The target is a putative pre-16S rRNA nuclease from the FCB group of bacteria.

Target sequence: MKMNSPGRILGIDYGTKRVGIAVSDPMQIIAQGISTLPNDGTLLKRIGDIISQMSVKEVVIGKPLKLDGKSGESADAVSNFAQRLRNTFHLKVIEWDERFTSTIAHRTQVELGIKKKARRNKENIDKLASQIILQSYLDSPRNS

Starting minibinder: SEFVDLARRLLELAREFKKIYERKLRRLKNKKERKEYRKKMKSYARNFEEVYEELKEEAEENPELKELLEQIRKVIDEIYSIN

Predicted starting complex, target first:
Amino acid sequence: MKMNSPGRILGIDYGTKRVGIAVSDPMQIIAQGISTLPNDGTLLKRIGDIISQMSVKEVVIGKPLKLDGKSGESADAVSNFAQRLRNTFHLKVIEWDERFTSTIAHRTQVELGIKKKARRNKENIDKLASQIILQSYLDSPRNS
Amino acid sequence: SEFVDLARRLLELAREFKKIYERKLRRLKNKKERKEYRKKMKSYARNFEEVYEELKEEAEENPELKELLEQIRKVIDEIYSIN
């Protein structure tokens, strides 16, 4: 029985073609990557299903800032998507600076359409990336 | 090649996972919490190992991919050896 738990946090690695998804346990200690979703017209519905089914209370989305701290086109897309999440689900959405996770900001840009095994690897790597983003947030001083 | 790019990405992620794990473990002073955290993190390390094994199947006759996989294997072994 879990009483007074702060609830699960959803971690998002937002990409132009694929979105990596991780969730925490209800006590917000351990992140686990769970899926990779297509970034298409079904994305918000699929995220909403996860939020409902897993009782998510907060969202963290990785924000890929340049090394000098300035925003680029990818960071703007993340901020826009974060605002859509706030408006749609009425949850706290944190844009988490991926520079705290050093080199994990890079995403494989190549989409492989001809090898099933390579696509599975990309999806698994996206899940690992979302897990690391969320774990970095969970371990930060602001959540201790 | 695309598998080389995936392997480079996996290596970056494994190194970052190791850093997160080491940092959090040093800050956890409660013996029970350290043991539970270590158990869960080693369990999650298997996810890296699964992707490593899939990429290894593609490494035949690709020296660059083999070299990256050796580095990935080393990081995975280091993760399992923490405390």

All structures here are computed, and every verdict on binding comes from a prediction of the interface, not a measurement.

Is the L6D mutant predicted to bind at least as well as the starting design? Yes, it far surpasses it and becomes the current lead. Leu6, in the binder's first helix, packs against the target's Lys122 and Ile125. Aspartate keeps the Ile125 contact and forms a salt bridge with Lys122, so the gain probably comes from giving that lysine an opposite charge.

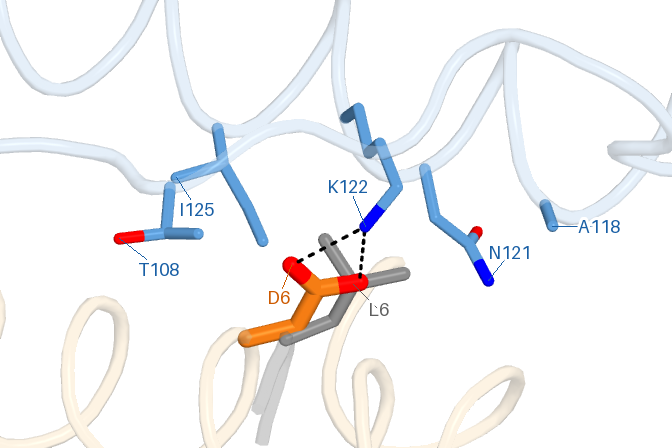
L6D beside the target's Lys122 and Ile125, with the old side chain gray, the new one orange and target residues blue. In every panel, a dashed line is a polar contact in that particular model; the description keeps to bonds found in a majority of the models.

Does E58F show enhanced predicted affinity over the current lead? No, it is greatly diminished. In the binder's second helix, Glu58 pairs with the target's Lys117. Phenylalanine merely rests against that lysine, and the binder's Glu54 loses its own bridge to it. A bulky, nonpolar ring seems ill suited to this charged spot.

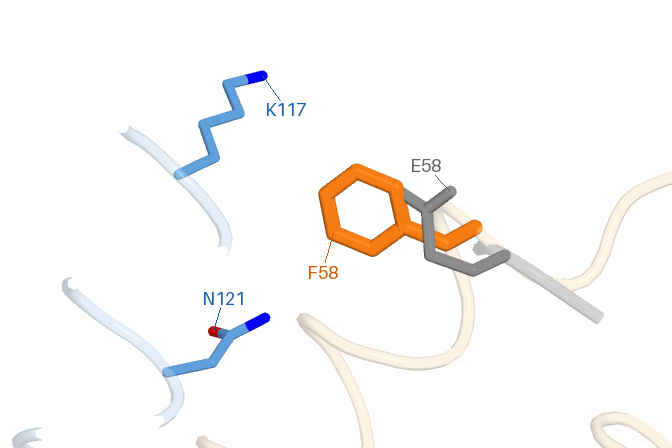
E58F with the target's Lys117 and Asn121.

If F48Y were the only difference from the current lead, would predicted binding stay the same? No, it would increase, and the substitution is kept. Both rings pack against the target's Leu128 from the second helix, and the added hydroxyl has no evident partner. The benefit may be indirect: the binder's Tyr44 gains a hydrogen bond to the target's Gly33 backbone, and its Ile20 now touches the target's Ile132.

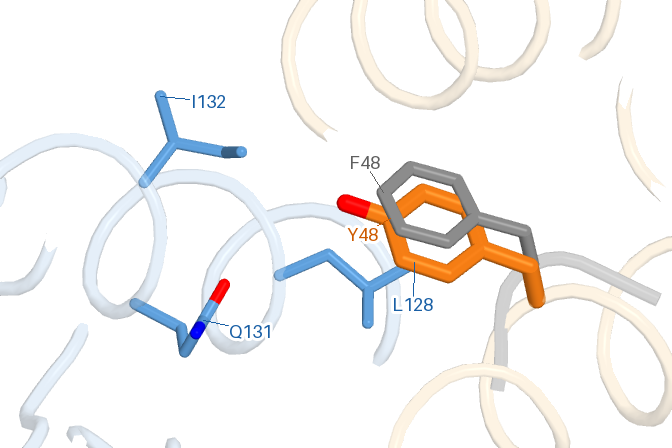
F48Y with the target's Leu128, Gln131 and Ile132.

Can a mutant carrying E2K, E16Q, F17Y and K19D match the current lead? No, its predicted binding falls short. Among these first-helix positions, 16 and 17 keep their contacts around the target's Ile132, and 19 has no steady partner either way. Lys2 gives up Glu2's packing on the target's Ile114 and only grazes Glu111 and Lys122. That may contribute, but no substitution is isolated.

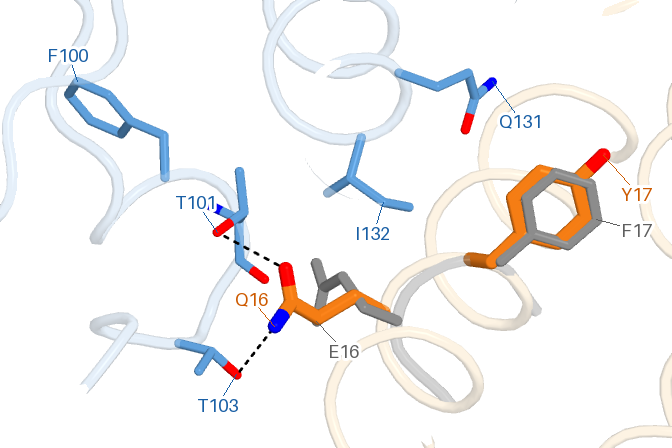
E16Q and F17Y near the target's Phe100, Gln131 and Ile132.

Do F3Y, D5E, D6L and Y48F together enhance predicted affinity? No, it drops sharply. Binder position 3 still contacts the target's Ala118, and Glu5 just brushes its Gln109. The other two substitutions undo both earlier gains, and the salt bridge to the target's Lys122 and the hydrogen bond to its Gly33 disappear. Those reversions are the likeliest cause.

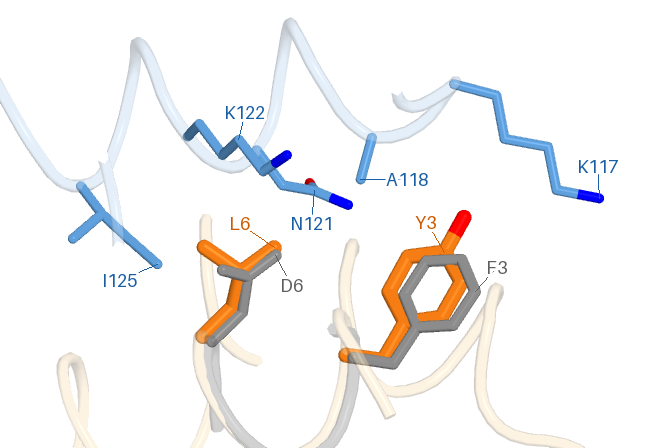
D6L and F3Y near the target's Ala118, Lys122 and Ile125.

With E2L, F17Y, L55I and E58Y, would modelled binding be unchanged? No, it would decrease greatly. The binder's Leu2 leaves the target's Ile114, Tyr17 keeps Ile132 but loses Gln131, and position 55 remains at the fringe of Asn121. Tyr58 loses the salt bridge to the target's Lys117 and finds no steady replacement. This echoes E58F, although the blame may be shared.

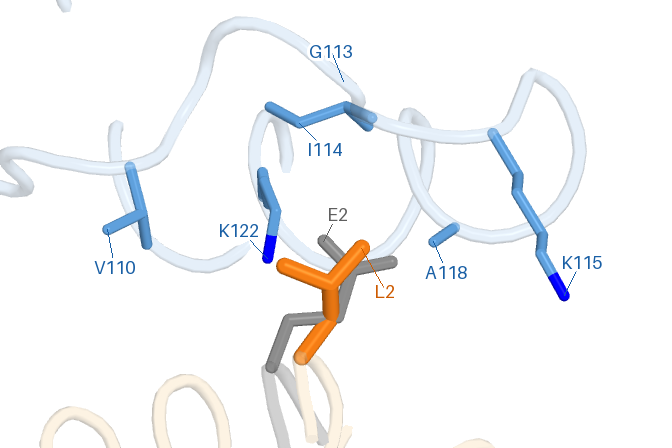
E2L near the target's Ile114, Lys115 and Lys122.

Is the mutant with D6Q, R9N, L13V and I20A expected to be at least as good as the current lead? No, it falls far short, and the model cannot place it reliably on the target. In the lead, the binder's Asp6 pairs with the target's Lys122, and Arg9 with its Asp13 and Asp126. The binder's Leu13 covers Ala129, while Ile20 meets Ile132, Gln135 and Ser136. Altering so much of the first helix's binding face at once may remove too much support.

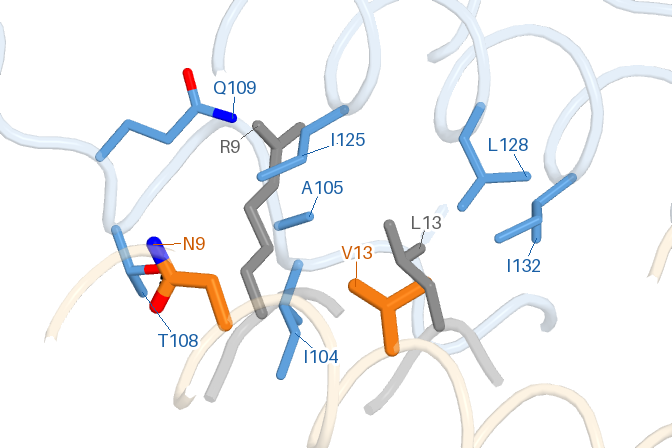
R9N and L13V near the target's Ile104, Ile125 and Leu128.

Does E58F enhance predicted affinity now that the current lead carries Tyr48? No, it is again greatly diminished. The binder's Phe58 trades a salt bridge for simple packing against the target's Lys117, and its Glu54 stops packing there. The penalty thus holds in two backgrounds.

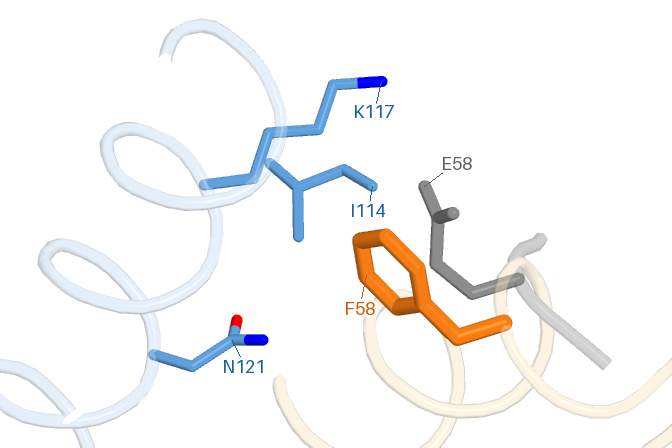
E58F with the target's Ile114, Lys117 and Asn121.

If E2I, D6N, L10I and V51L were the only differences, would predicted binding hold steady? No, it would decrease. The binder's Ile2 settles against the target's Ala118 and Lys122, Ile10 reaches Ile125, and Leu51 shifts from Ile125 to Asn121, Asn124 and Leu128. However, the binder's Asn6 offers Lys122 only a neutral hydrogen bond, and its Glu54 loses the bridge to Lys117. The new packing may not repay the lost charge pairs.

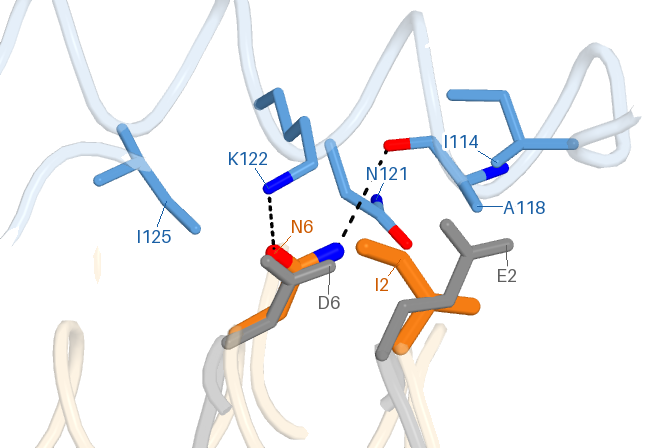
D6N and E2I near the target's Ala118, Lys122 and Ile125.

Does E12A reach the standard of the current lead? Yes, it is predicted to match it, though the lead stays unchanged. Glu12 in the first helix leans on the target's Thr103, which alanine scarcely reaches. That contact appears dispensable.

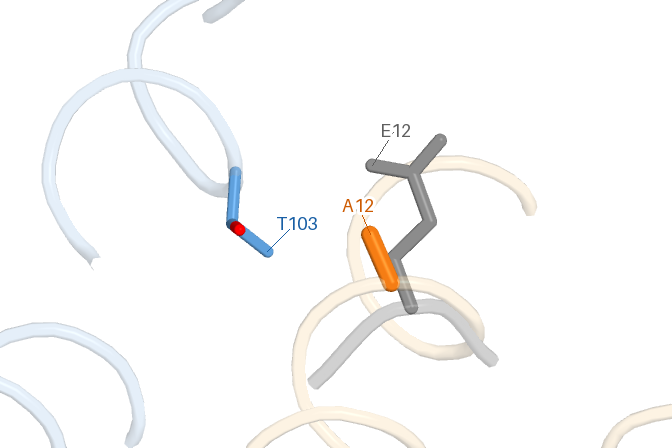
E12A with the target's Thr103.

Is predicted affinity enhanced by E57K? No, it is comparable, and the substitution is not kept. Lysine at this second-helix position loses the salt bridge to the target's Lys117, and the binder's Glu54 loses its bridge too. Apparently not every acid around that lysine is needed.

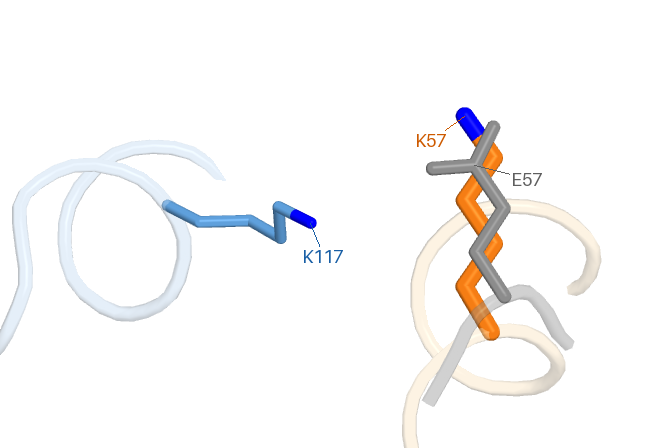
E57K with the target's Lys117.

Would R9S, R27F, E57R and E58H together leave predicted binding the same? Yes, about the same, so the current lead stands. The binder's Ser9 gives up salt bridges to the target's Asp13 and Asp126, and Phe27 loses a hydrogen bond to its Asp139 backbone. The binder's Arg57 brings a like charge near the target's Lys117, and His58 makes no steady contact.

The contacts do not readily explain this tolerance, although removing the binder's Arg9 may relieve repulsion from the target's Arg18 and Arg107. The result also suggests that E58F's penalty involves more than a missing salt bridge.

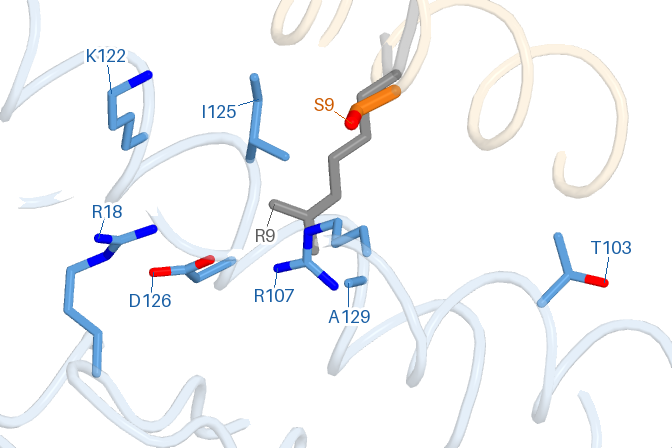
R9S near the target's Arg18, Arg107 and Asp126.

Can the R9N, L10W, L13I and E57R mutant equal the current lead? No, it is predicted to be far weaker, with no dependable bound arrangement. The binder's Leu10 only skims the target's Leu128, and its Leu13 sits on Ala129. Tryptophan might crowd this face, while asparagine and beta-branched isoleucine could suit the first helix less well. With no reliable new contacts to inspect, these remain guesses.

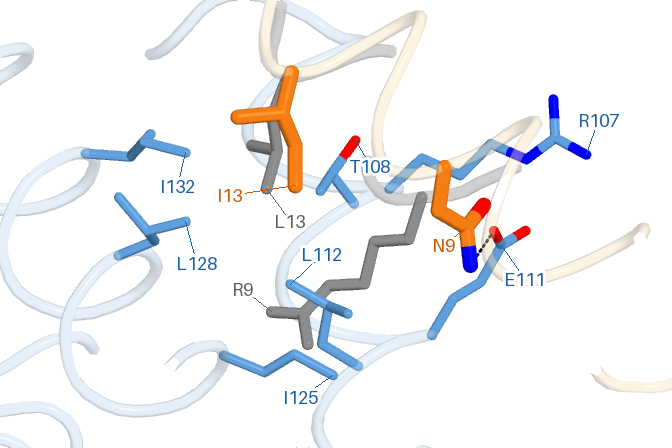
R9N and L13I near the target's Arg107, Ile125 and Leu128.

Do E12A, I20Q, K40G and Y44N show enhanced predicted affinity? Yes, and this mutant becomes the current lead. In the first helix, Gln20 still packs against the target's Ile132 and Gln135 and adds a hydrogen bond to the Ile132 backbone. In the second, Asn44 keeps contact with the target's Gln131 and bonds to the backbone of Ala31, a strand residue, instead of Gly33. The binder's Ala12 and Gly40 largely withdraw from the target's Thr103 and Ile30, while its Tyr37 and Met41 gain contacts with Asp139 and Gln135. Smaller side chains may let the second helix settle better, but the credit belongs to the set.

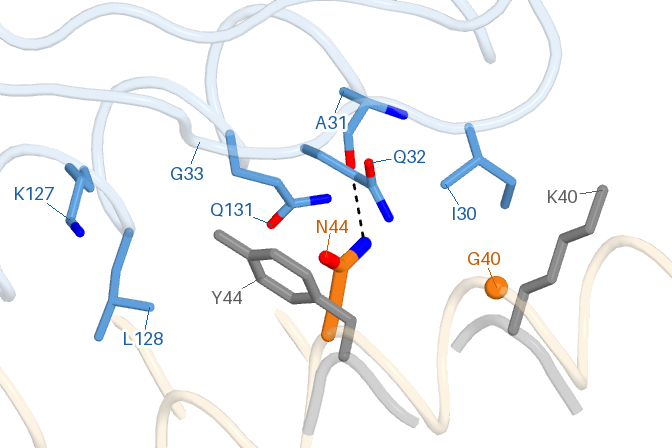
Y44N and K40G near the target's Ile30, Ala31 and Gln131.

If Q20L were the only difference, would computed binding remain the same? Yes, roughly, and the binder keeps Gln20. Leucine cannot make the hydrogen bond to the target's Ile132, but it packs against Ile132, Gln135 and Ser136. That bond therefore seems unlikely to explain the previous gain by itself.

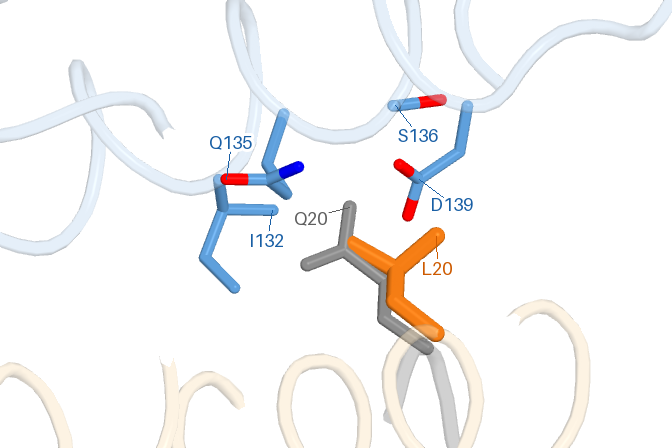
Q20L with the target's Ile132, Gln135 and Ser136.

Is a mutant with L13A, Y48F, K66Q and E67R expected to keep up with the current lead? Yes, it matches the lead without replacing it. The binder's Ala13 loses contact with the target's Ala129, Phe48 still covers Leu128, and positions 66 and 67 in the third helix have no steady target partners. Tyr48's earlier advantage may depend on its surroundings, which included Tyr44.

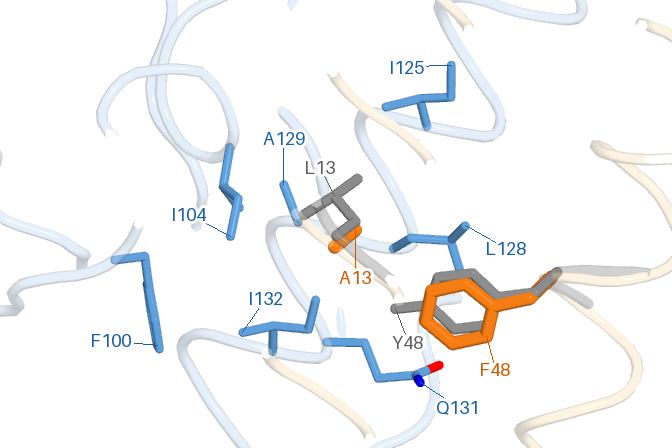
L13A and Y48F near the target's Leu128, Ala129 and Ile132.

The best design overall carries L6D, E12A, I20Q, K40G, Y44N and F48Y, and is predicted to bind far better than the start.

Final sequence: SEFVDDARRLLALAREFKKQYERKLRRLKNKKERKEYRKGMKSNARNYEEVYEELKEEAEENPELKELLEQIRKVIDEIYSIN

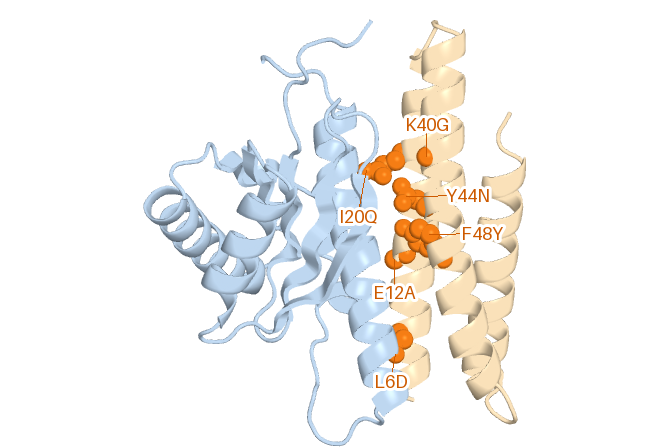
The final complex, with the target pale blue, the binder pale orange and side chains that differ from the start as orange spheres.

The predictions favor two binder helices lying along the target's helical surface from Lys117 to Asp139. The clearest preference is for aspartate at binder position 6, facing the target's Lys122. Binder positions 17, 48 and 51 supply hydrophobic cover for the target's Ile132, Leu128 and Ile125, with tyrosine at 48 preferred or comparable to phenylalanine. Position 20 accepts glutamine or leucine against the target's Ile132 and Gln135. Asn44 bonds to the target's strand backbone and is favored as part of a set with Ala12, Gln20 and Gly40.

Glutamates at binder positions 54, 57 and 58 complement the target's Lys117, though their salt bridges are not all required. The predictions argue against phenylalanine, and possibly tyrosine, at 58, and against removing the charge at 6. They also counsel caution with asparagine at 9 combined with valine or isoleucine at 13, a pairing present in both mutants that cannot be placed reliably.